# Substitutions in a minibinder against a DUF6932 family protein

The surface covered by this minibinder was mostly helical, with exposed hydrophobic side chains lying among charged ones. It belonged to a DUF6932 family protein from Eubacteriales, possibly a single domain of it.

Target sequence: MDFNEYGLINPGIHEMDMDDFHISFVKQFTTSQRRQLIFDSLLRFVAKMFKDFNIYEIWIDGSYVTEKINPNDVDIVIFFSVEDFIRVSKIWDVIRKDAVNIDPYCAVAVTEENKQKLSSADINTIINKRNYWKGQFGFDREDRPKGIINIKADNIVEYIKGGESGVV

Starting binder, 86 residues: GKTLEELVEILEKLKEKFEKTGDPKDTVLPFAITFYDFKMLVEKEGKTEENLKLIERKDKVYDEMMELYYKDDPEKKKKFEKLLKL

Predicted structure:
Amino acid sequence: MDFNEYGLINPGIHEMDMDDFHISFVKQFTTSQRRQLIFDSLLRFVAKMFKDFNIYEIWIDGSYVTEKINPNDVDIVIFFSVEDFIRVSKIWDVIRKDAVNIDPYCAVAVTEENKQKLSSADINTIINKRNYWKGQFGFDREDRPKGIINIKADNIVEYIKGGESGVV
Amino acid sequence: GKTLEELVEILEKLKEKFEKTGDPKDTVLPFAITFYDFKMLVEKEGKTEENLKLIERKDKVYDEMMELYYKDDPEKKKKFEKLLKL
Repeated sequence: MDFNEYGLINPGIHEMDMDDFHISFVKQFTTSQRRQLIFDSLLRFVAKMFKDFNIYEIWIDGSYVTEKINPNDVDIVIFFSVEDFIRVSKIWDVIRKDAVNIDPYCAVAVTEENKQKLSSADINTIINKRNYWKGQFGFDREDRPKGIINIKADNIVEYIKGGESGVV
Repeated sequence: GKTLEELVEILEKLKEKFEKTGDPKDTVLPFAITFYDFKMLVEKEGKTEENLKLIERKDKVYDEMMELYYKDDPEKKKKFEKLLKL
């Protein structure tokens, strides 16, 4: 993964698998004391979420996806099915309170099924919220544009079941 | 951005619309998003004495909406209730 002169990924949503993410943002940071700990927390959190909910993808952002050696946490957005977003919204504050080393947010996935079954207004609401997260995470604190990492649910499930490439 | 009072008023209007029409289109999803937005705004502003009544209103209207939404699907209601015990 290439970082620009500000230590940021170039703007856009960049699809990766979990193995490439682990190599690029954990193993390549050989002096980091925090990155493996945060990655382990992310795996436990995501595994727990995938157990109970139908999830399509996650976005990973914040200082974790920069050249910062020791970020404090990782920011993510989890894209749920419509039904599971409705259910999870009730308890999301409890989920966030219990999320160690992670700053998680939730949204509704844009899918072919949703495009066929939801009204145009509901689809526009989902798209507008997705665009909101692109705006929130597409810039650093100094308003410099930066990239977001996207990981698809199928890859996350394979990684968790396969036991992984990572240590621990 | 909207205030907590504006968000709960939107929740109440969406519940009333769904109650009247029985149609989840243009009601249930905006309700869930508005409910989520309310919770995130409370996290930012804190639980003050000023906003506790709004939080109680938000919880009441959510319970009413979920009873309406799940009334014809007891298996989905069971999954929802199990989730709340997390």

The binder's second helix lay across target Phe85, Ile86 and Trp92, its third reached Glu83 and Lys90, and its fourth met Phe53, Arg87 and Ile91. Each round substituted binder residues in the baseline, the best design so far. All structures and binding outcomes were computed, not measured.

## Round 1: I33A/F35L

In the second helix, Ile33 rested on target Phe85, and Phe35 on target Ser89 and Lys90. The model rated the double substitution less likely to bind, and it was dropped. Ala33 still reached Phe85, but Leu35 missed Lys90, and binder Tyr69 and Tyr70 lost their hydrogen bonds to target Glu83. Two smaller side chains may have loosened the fit.

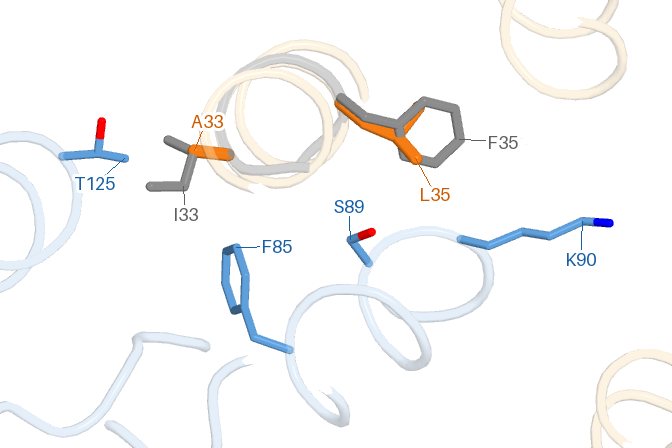
I33A/F35L near target Phe85, Ser89 and Lys90, with old side chains gray, new ones orange and target residues blue. Each close-up shows one of several predicted models, with close polar atoms joined by dashes; the text counts only contacts that most of the models share.

## Round 2: L84V

Leu84, in the fourth helix, lay against target Lys90. Valine was predicted to be beneficial and entered the baseline. It touched both Lys90 and Ile91, while binder Tyr69 gained contact with target Ile86. The shorter, branched side chain may have let the helices settle more snugly.

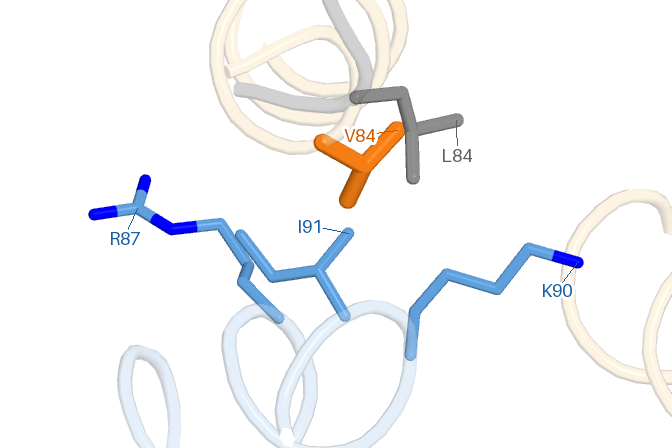
L84V beside target Arg87, Lys90 and Ile91.

## Round 3: A32G/D37T

Ala32 sat against target Phe85 and Ile86, and Asp37 formed a salt bridge with target Lys129. The pair was predicted to be deleterious and was discarded. Gly32 only grazed the surface, and Thr37 had no lasting partner. Lost packing, the missing charge or glycine's poor helix propensity could each have contributed.

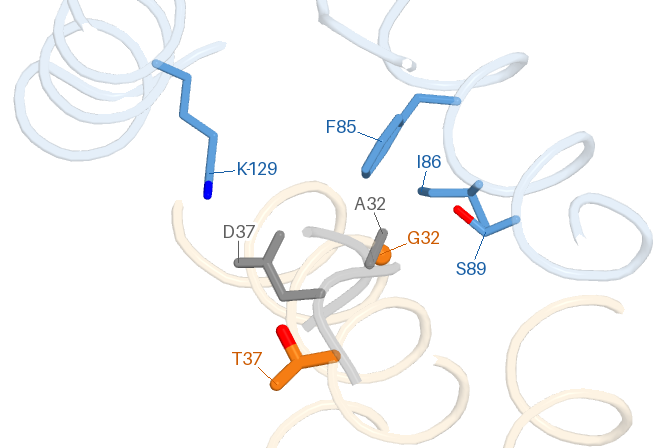
A32G/D37T with target Phe85, Ile86 and Lys129.

## Round 4: K58A/L86R

Neither Lys58, in the third helix, nor the terminal Leu86 touched the target consistently. The variant was more likely to bind, by the model, and became the baseline, retaining Val84. Ala58 stayed uninvolved, but Arg86 formed a salt bridge with target Asp52, and binder Tyr62 gained hydrogen bonds to target Ser89 and the Ile86 backbone. The new charge pair was a plausible cause, though neither substitution was tested alone.

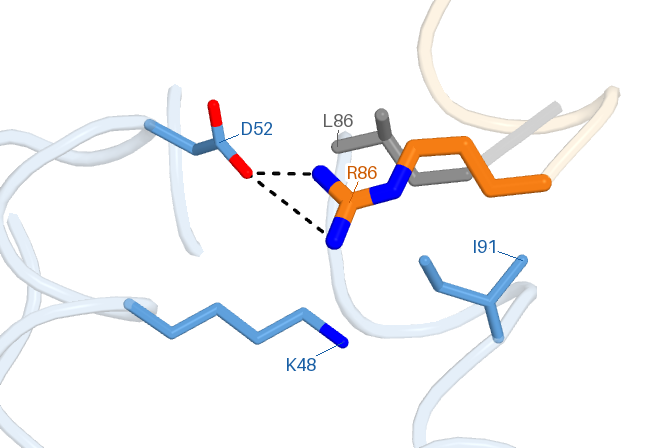
L86R near target Lys48, Asp52 and Ile91.

## Round 5: L83I

Leu83, in the fourth helix, nestled against target Phe53, Arg87 and Ile91. Isoleucine was neutral in the prediction, so the baseline stood. It kept Phe53 and Arg87 but missed Ile91, suggesting some latitude in hydrophobic shape here.

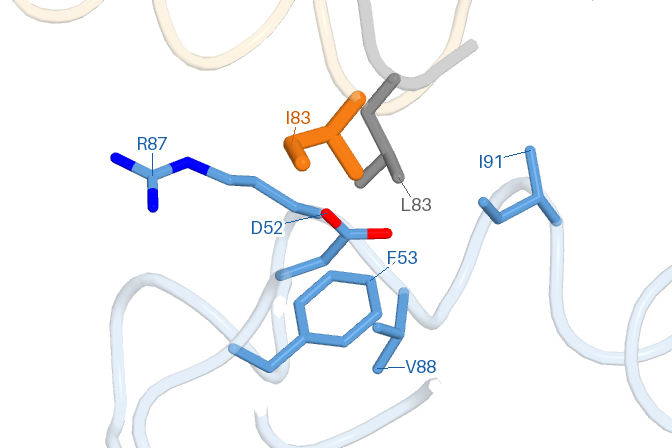
L83I among target Phe53, Arg87 and Ile91.

## Round 6: F35L/L83A

Phe35 covered target Ser89 and Lys90, while Leu83 occupied the patch at target Phe53, Arg87 and Ile91. Together the substitutions made binding less likely in the model and were set aside. Leu35 retained only Ser89, and Ala83 hardly reached its neighbours. Reduced packing at either site could explain the decline.

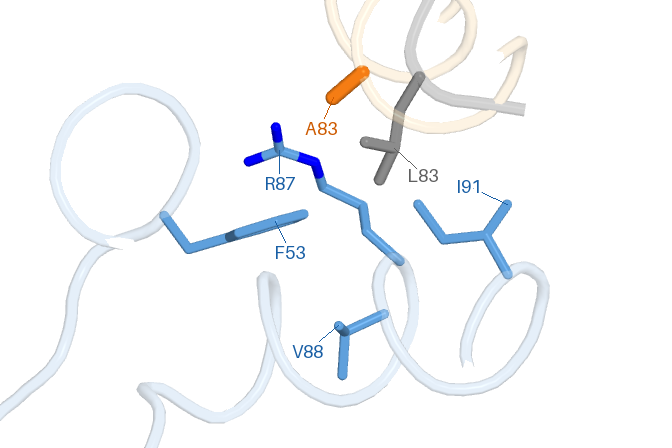
L83A facing target Phe53, Arg87 and Ile91.

## Round 7: F35L/Y70H

The same Phe35 substitution was paired with a change at Tyr70, a third-helix residue hydrogen-bonded to target Glu83. The predicted effect was deleterious, and neither was kept. Leu35 touched only Lys90, His70 made no stable contact, and binder Asp63 lost its salt bridge to target Lys90. Histidine was probably too short to replace the tyrosine hydroxyl, although its share of the loss was unclear.

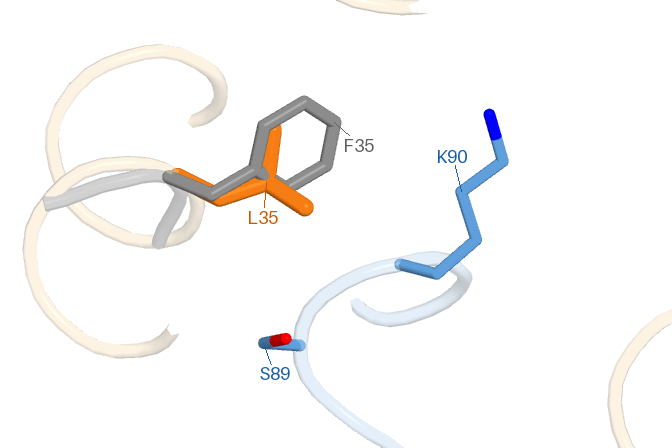
F35L beside target Ser89 and Lys90.

## Round 8: D26N/L83V

Loop residue Asp26 hydrogen-bonded to target Ser119 and, through the backbone, to target Asp122, whose like charge lay close by. Leu83 packed against target Phe53, Arg87 and Ile91. The model found binding about as likely as before, leaving the baseline unchanged. Asn26 kept both bonds without the repulsion, and Val83 kept all three neighbours. Removing that charge brought no evident gain in this pairing.

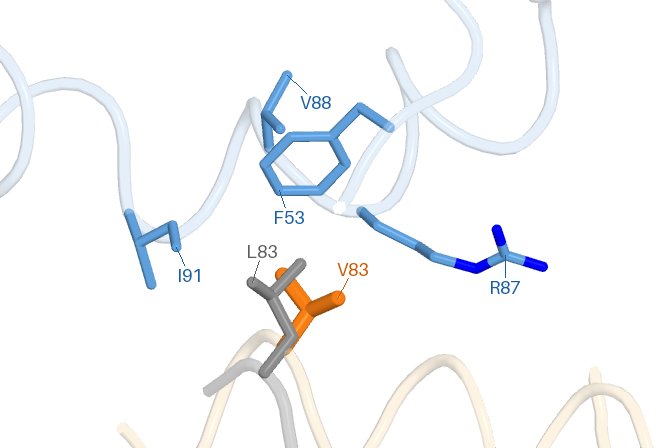
L83V with target Phe53, Arg87 and Ile91.

## Round 9: F35L/L83Q

Phe35, on target Ser89 and Lys90, again became leucine, while Leu83 became polar beside target Phe53, Arg87 and Ile91. This design was less likely to bind, by the model, and went no further. Leu35 held both contacts. Gln83 hydrogen-bonded to Arg87 but left Phe53 and Ile91, possibly a poor exchange for hydrophobic burial. F35L was never tested alone, so its cost remained uncertain.

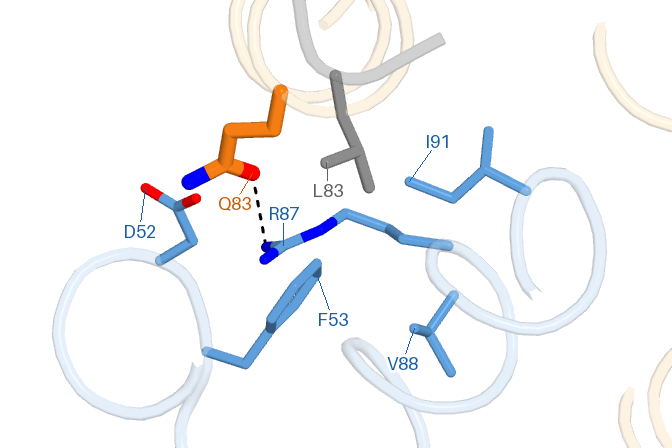
L83Q near target Phe53, Arg87 and Ile91.

## Round 10: Y69L/L83I

Tyr69, in the third helix, hydrogen-bonded to target Glu83 and packed against it and Ile86. Leu83 lay on the target's Phe53 patch. Predicted to be deleterious, the combination was not adopted. Leu69 lost hold of the target, while Ile83 behaved as in round 5. Because L83I alone had been neutral, losing tyrosine's reach and hydroxyl was the likelier cause.

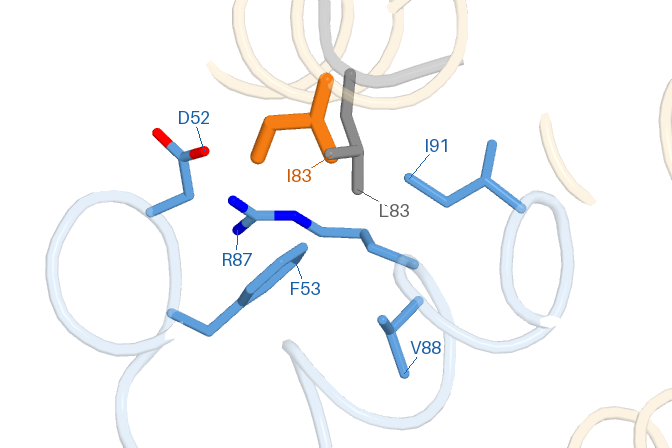
L83I against target Phe53 and Arg87.

## Round 11: M66W

Met66, in the third helix, rested on target Ile86. With tryptophan, the model judged binding far less likely, and methionine stayed. Trp66 touched Ile86 and Arg87, but binder Tyr69 lost Ile86 and binder Met40 lost target Trp92. The rigid ring probably disturbed packing that flexible methionine had allowed.

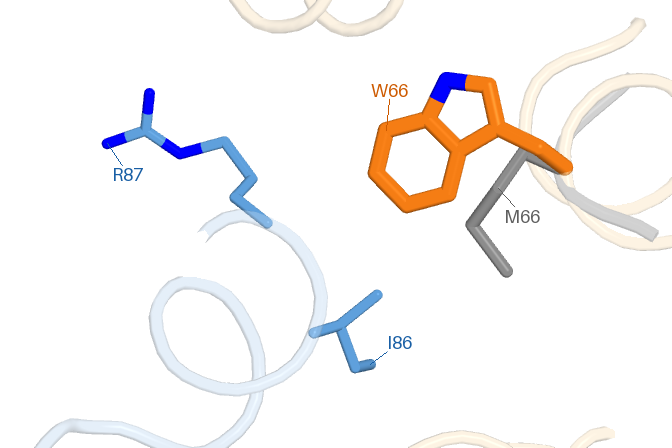
M66W beside target Ile86 and Arg87.

## Round 12: L29N

Leu29, in the second helix, packed against target Asp122 and Ile126. Asparagine was predicted to be strongly deleterious and was rejected. It instead touched target Leu118 and hydrogen-bonded to the Lys117 backbone, while binder Asp26 lost its backbone bond to Asp122. The polar side chain apparently gave up a hydrophobic anchor that the new bond could not replace.

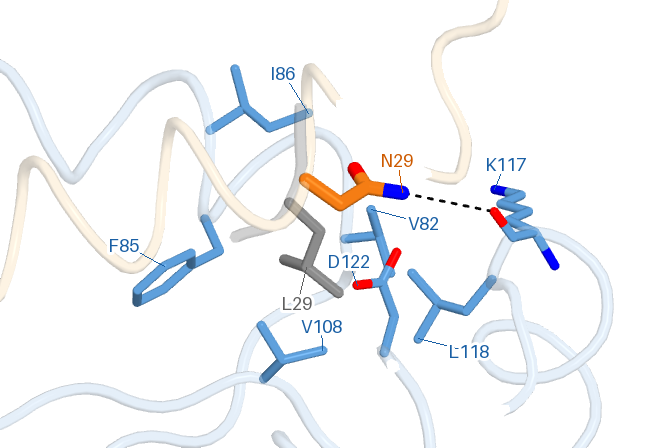
L29N near target Lys117, Leu118 and Asp122.

## Round 13: I33F

In the baseline, Ile33 touched target Phe85 and Lys129. Phenylalanine made no clear difference to predicted binding and was not retained. The ring added target Val108 and Thr125, but binder Met40 shifted from target Trp92 to Tyr105. There seemed to be room for bulk here without any reward for it.

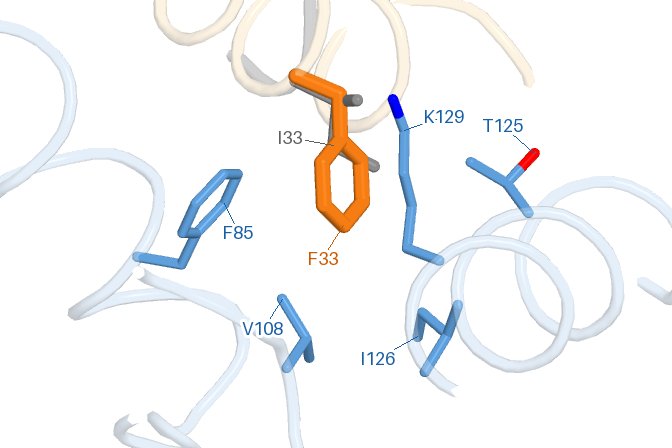
I33F among target Phe85, Val108, Thr125 and Lys129.

## Round 14: Y69N/Y70K

Both tyrosines hydrogen-bonded to target Glu83, and Tyr69 also packed against target Ile86. Replacing them left the design much less likely to bind, by the model, so both remained. Neither Asn69 nor Lys70 engaged the target steadily, despite lysine's complementary charge. The rings probably supplied packing and held their hydroxyls where Glu83 could accept them.

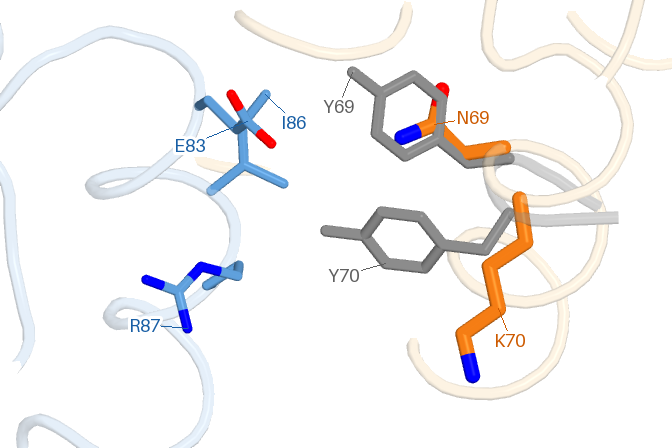
Y69N/Y70K with target Glu83, Ile86 and Arg87.

## Round 15: F80H/L83I

In the fourth helix, Phe80 lay against target Arg87, and Leu83 against target Phe53, Arg87 and Ile91. The pair was predicted to be beneficial and joined the baseline. His80 kept Arg87, Ile83 kept Phe53 and Arg87, and binder Val84 moved from Ile91 to Arg87. L83I alone had been neutral, pointing to histidine or the combination. A smaller, polar ring may have suited this charged edge, but the contacts gave no clear explanation.

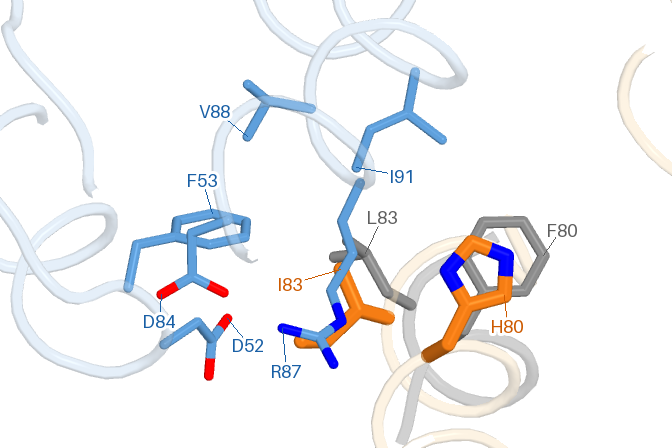
F80H/L83I near target Phe53, Asp84 and Arg87.

## Round 16: M66Y/I83S

Met66 contacted target Ile86, and the newly installed Ile83 contacted target Phe53 and Arg87. Binding became less likely in the model, and the baseline was retained. Tyr66 found no steady partner, while Ser83 hydrogen-bonded to Arg87 but lost Phe53. Either lost hydrophobic contact could have mattered, echoing rounds 9 and 11.

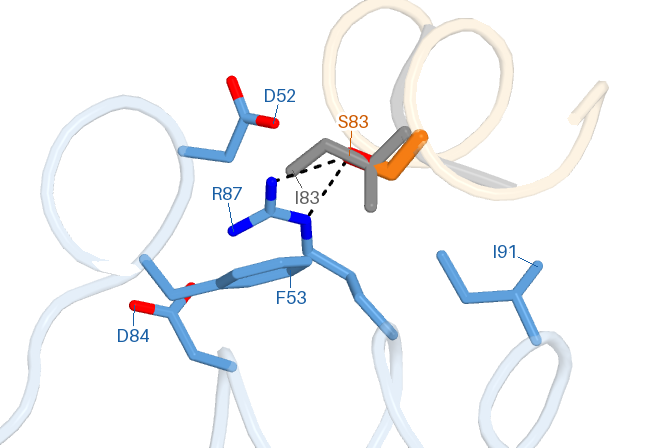
I83S facing target Phe53 and Arg87.

## Round 17: K79I

Lys79, in the fourth helix, lay against target Arg87, placing two positive charges together. The substitution was predicted to be neutral and was not carried forward. Ile79 only brushed Arg87, so relief of repulsion may have been offset by lost packing.

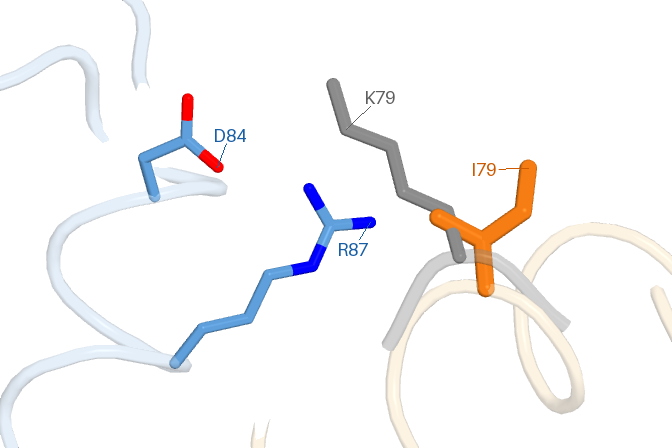
K79I near target Asp84 and Arg87.

## Round 18: Y36F

Tyr36, in the second helix, packed against target Phe85, Trp92 and Cys106. The model saw little change in the likelihood of binding, and tyrosine stayed. Phe36 kept Trp92 and Cys106 and exchanged Phe85 for Trp133, suggesting that the hydroxyl was dispensable.

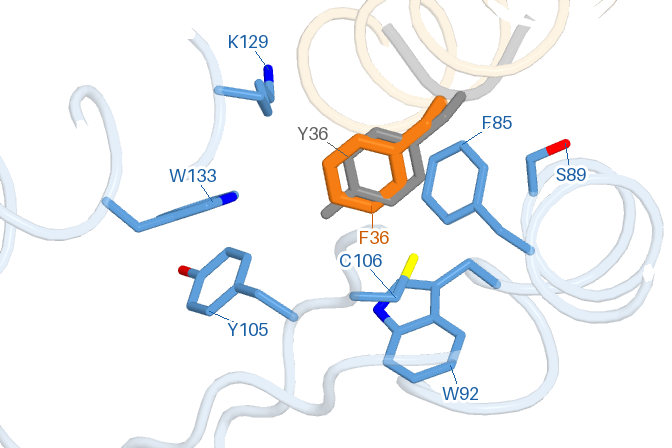
Y36F among target Phe85, Trp92, Cys106 and Trp133.

## What the predictions favored

The best design came from round 15 and carried K58A/F80H/L83I/L84V/L86R. By the model, it was far more likely to bind than the starting design, and its interface was predicted with confidence.

Best design: GKTLEELVEILEKLKEKFEKTGDPKDTVLPFAITFYDFKMLVEKEGKTEENLKLIERADKVYDEMMELYYKDDPEKKKKHEKIVKR

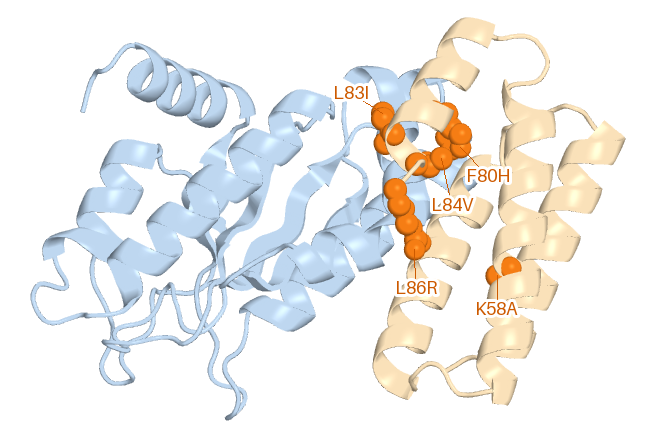
The final complex, with the target pale blue, the binder pale orange and side chains differing from the start as orange spheres.

The predictions favored hydrophobic cover of the target's nonpolar patches: binder Leu29 on Ile126, flexible Met66 on Ile86, and an aromatic ring at binder position 36 against Trp92. Binder Tyr69 and Tyr70 were best kept for target Glu83. Binder Ala32 and Phe35 also looked worth preserving, though they were changed only in pairs.

Along the fourth helix, the model preferred valine at 84, accepted leucine, isoleucine or valine at 83 against target Phe53, and favored His80 together with Ile83. Complementary charges surrounded the packing, with binder Asp37 meeting target Lys129, Lys39 meeting Asp93, Glu43 meeting Arg96, and Asp59 and Asp63 meeting Lys90. Binder Arg86 arrived in a favorable pair, but its salt bridge to target Asp52 was absent from the final model.

The predictions argued against bulky rings at binder position 66, asparagine at 29 and, less directly, tiny or polar residues at 83. On this surface, they did not favor trading hydrophobic packing for a new hydrogen bond.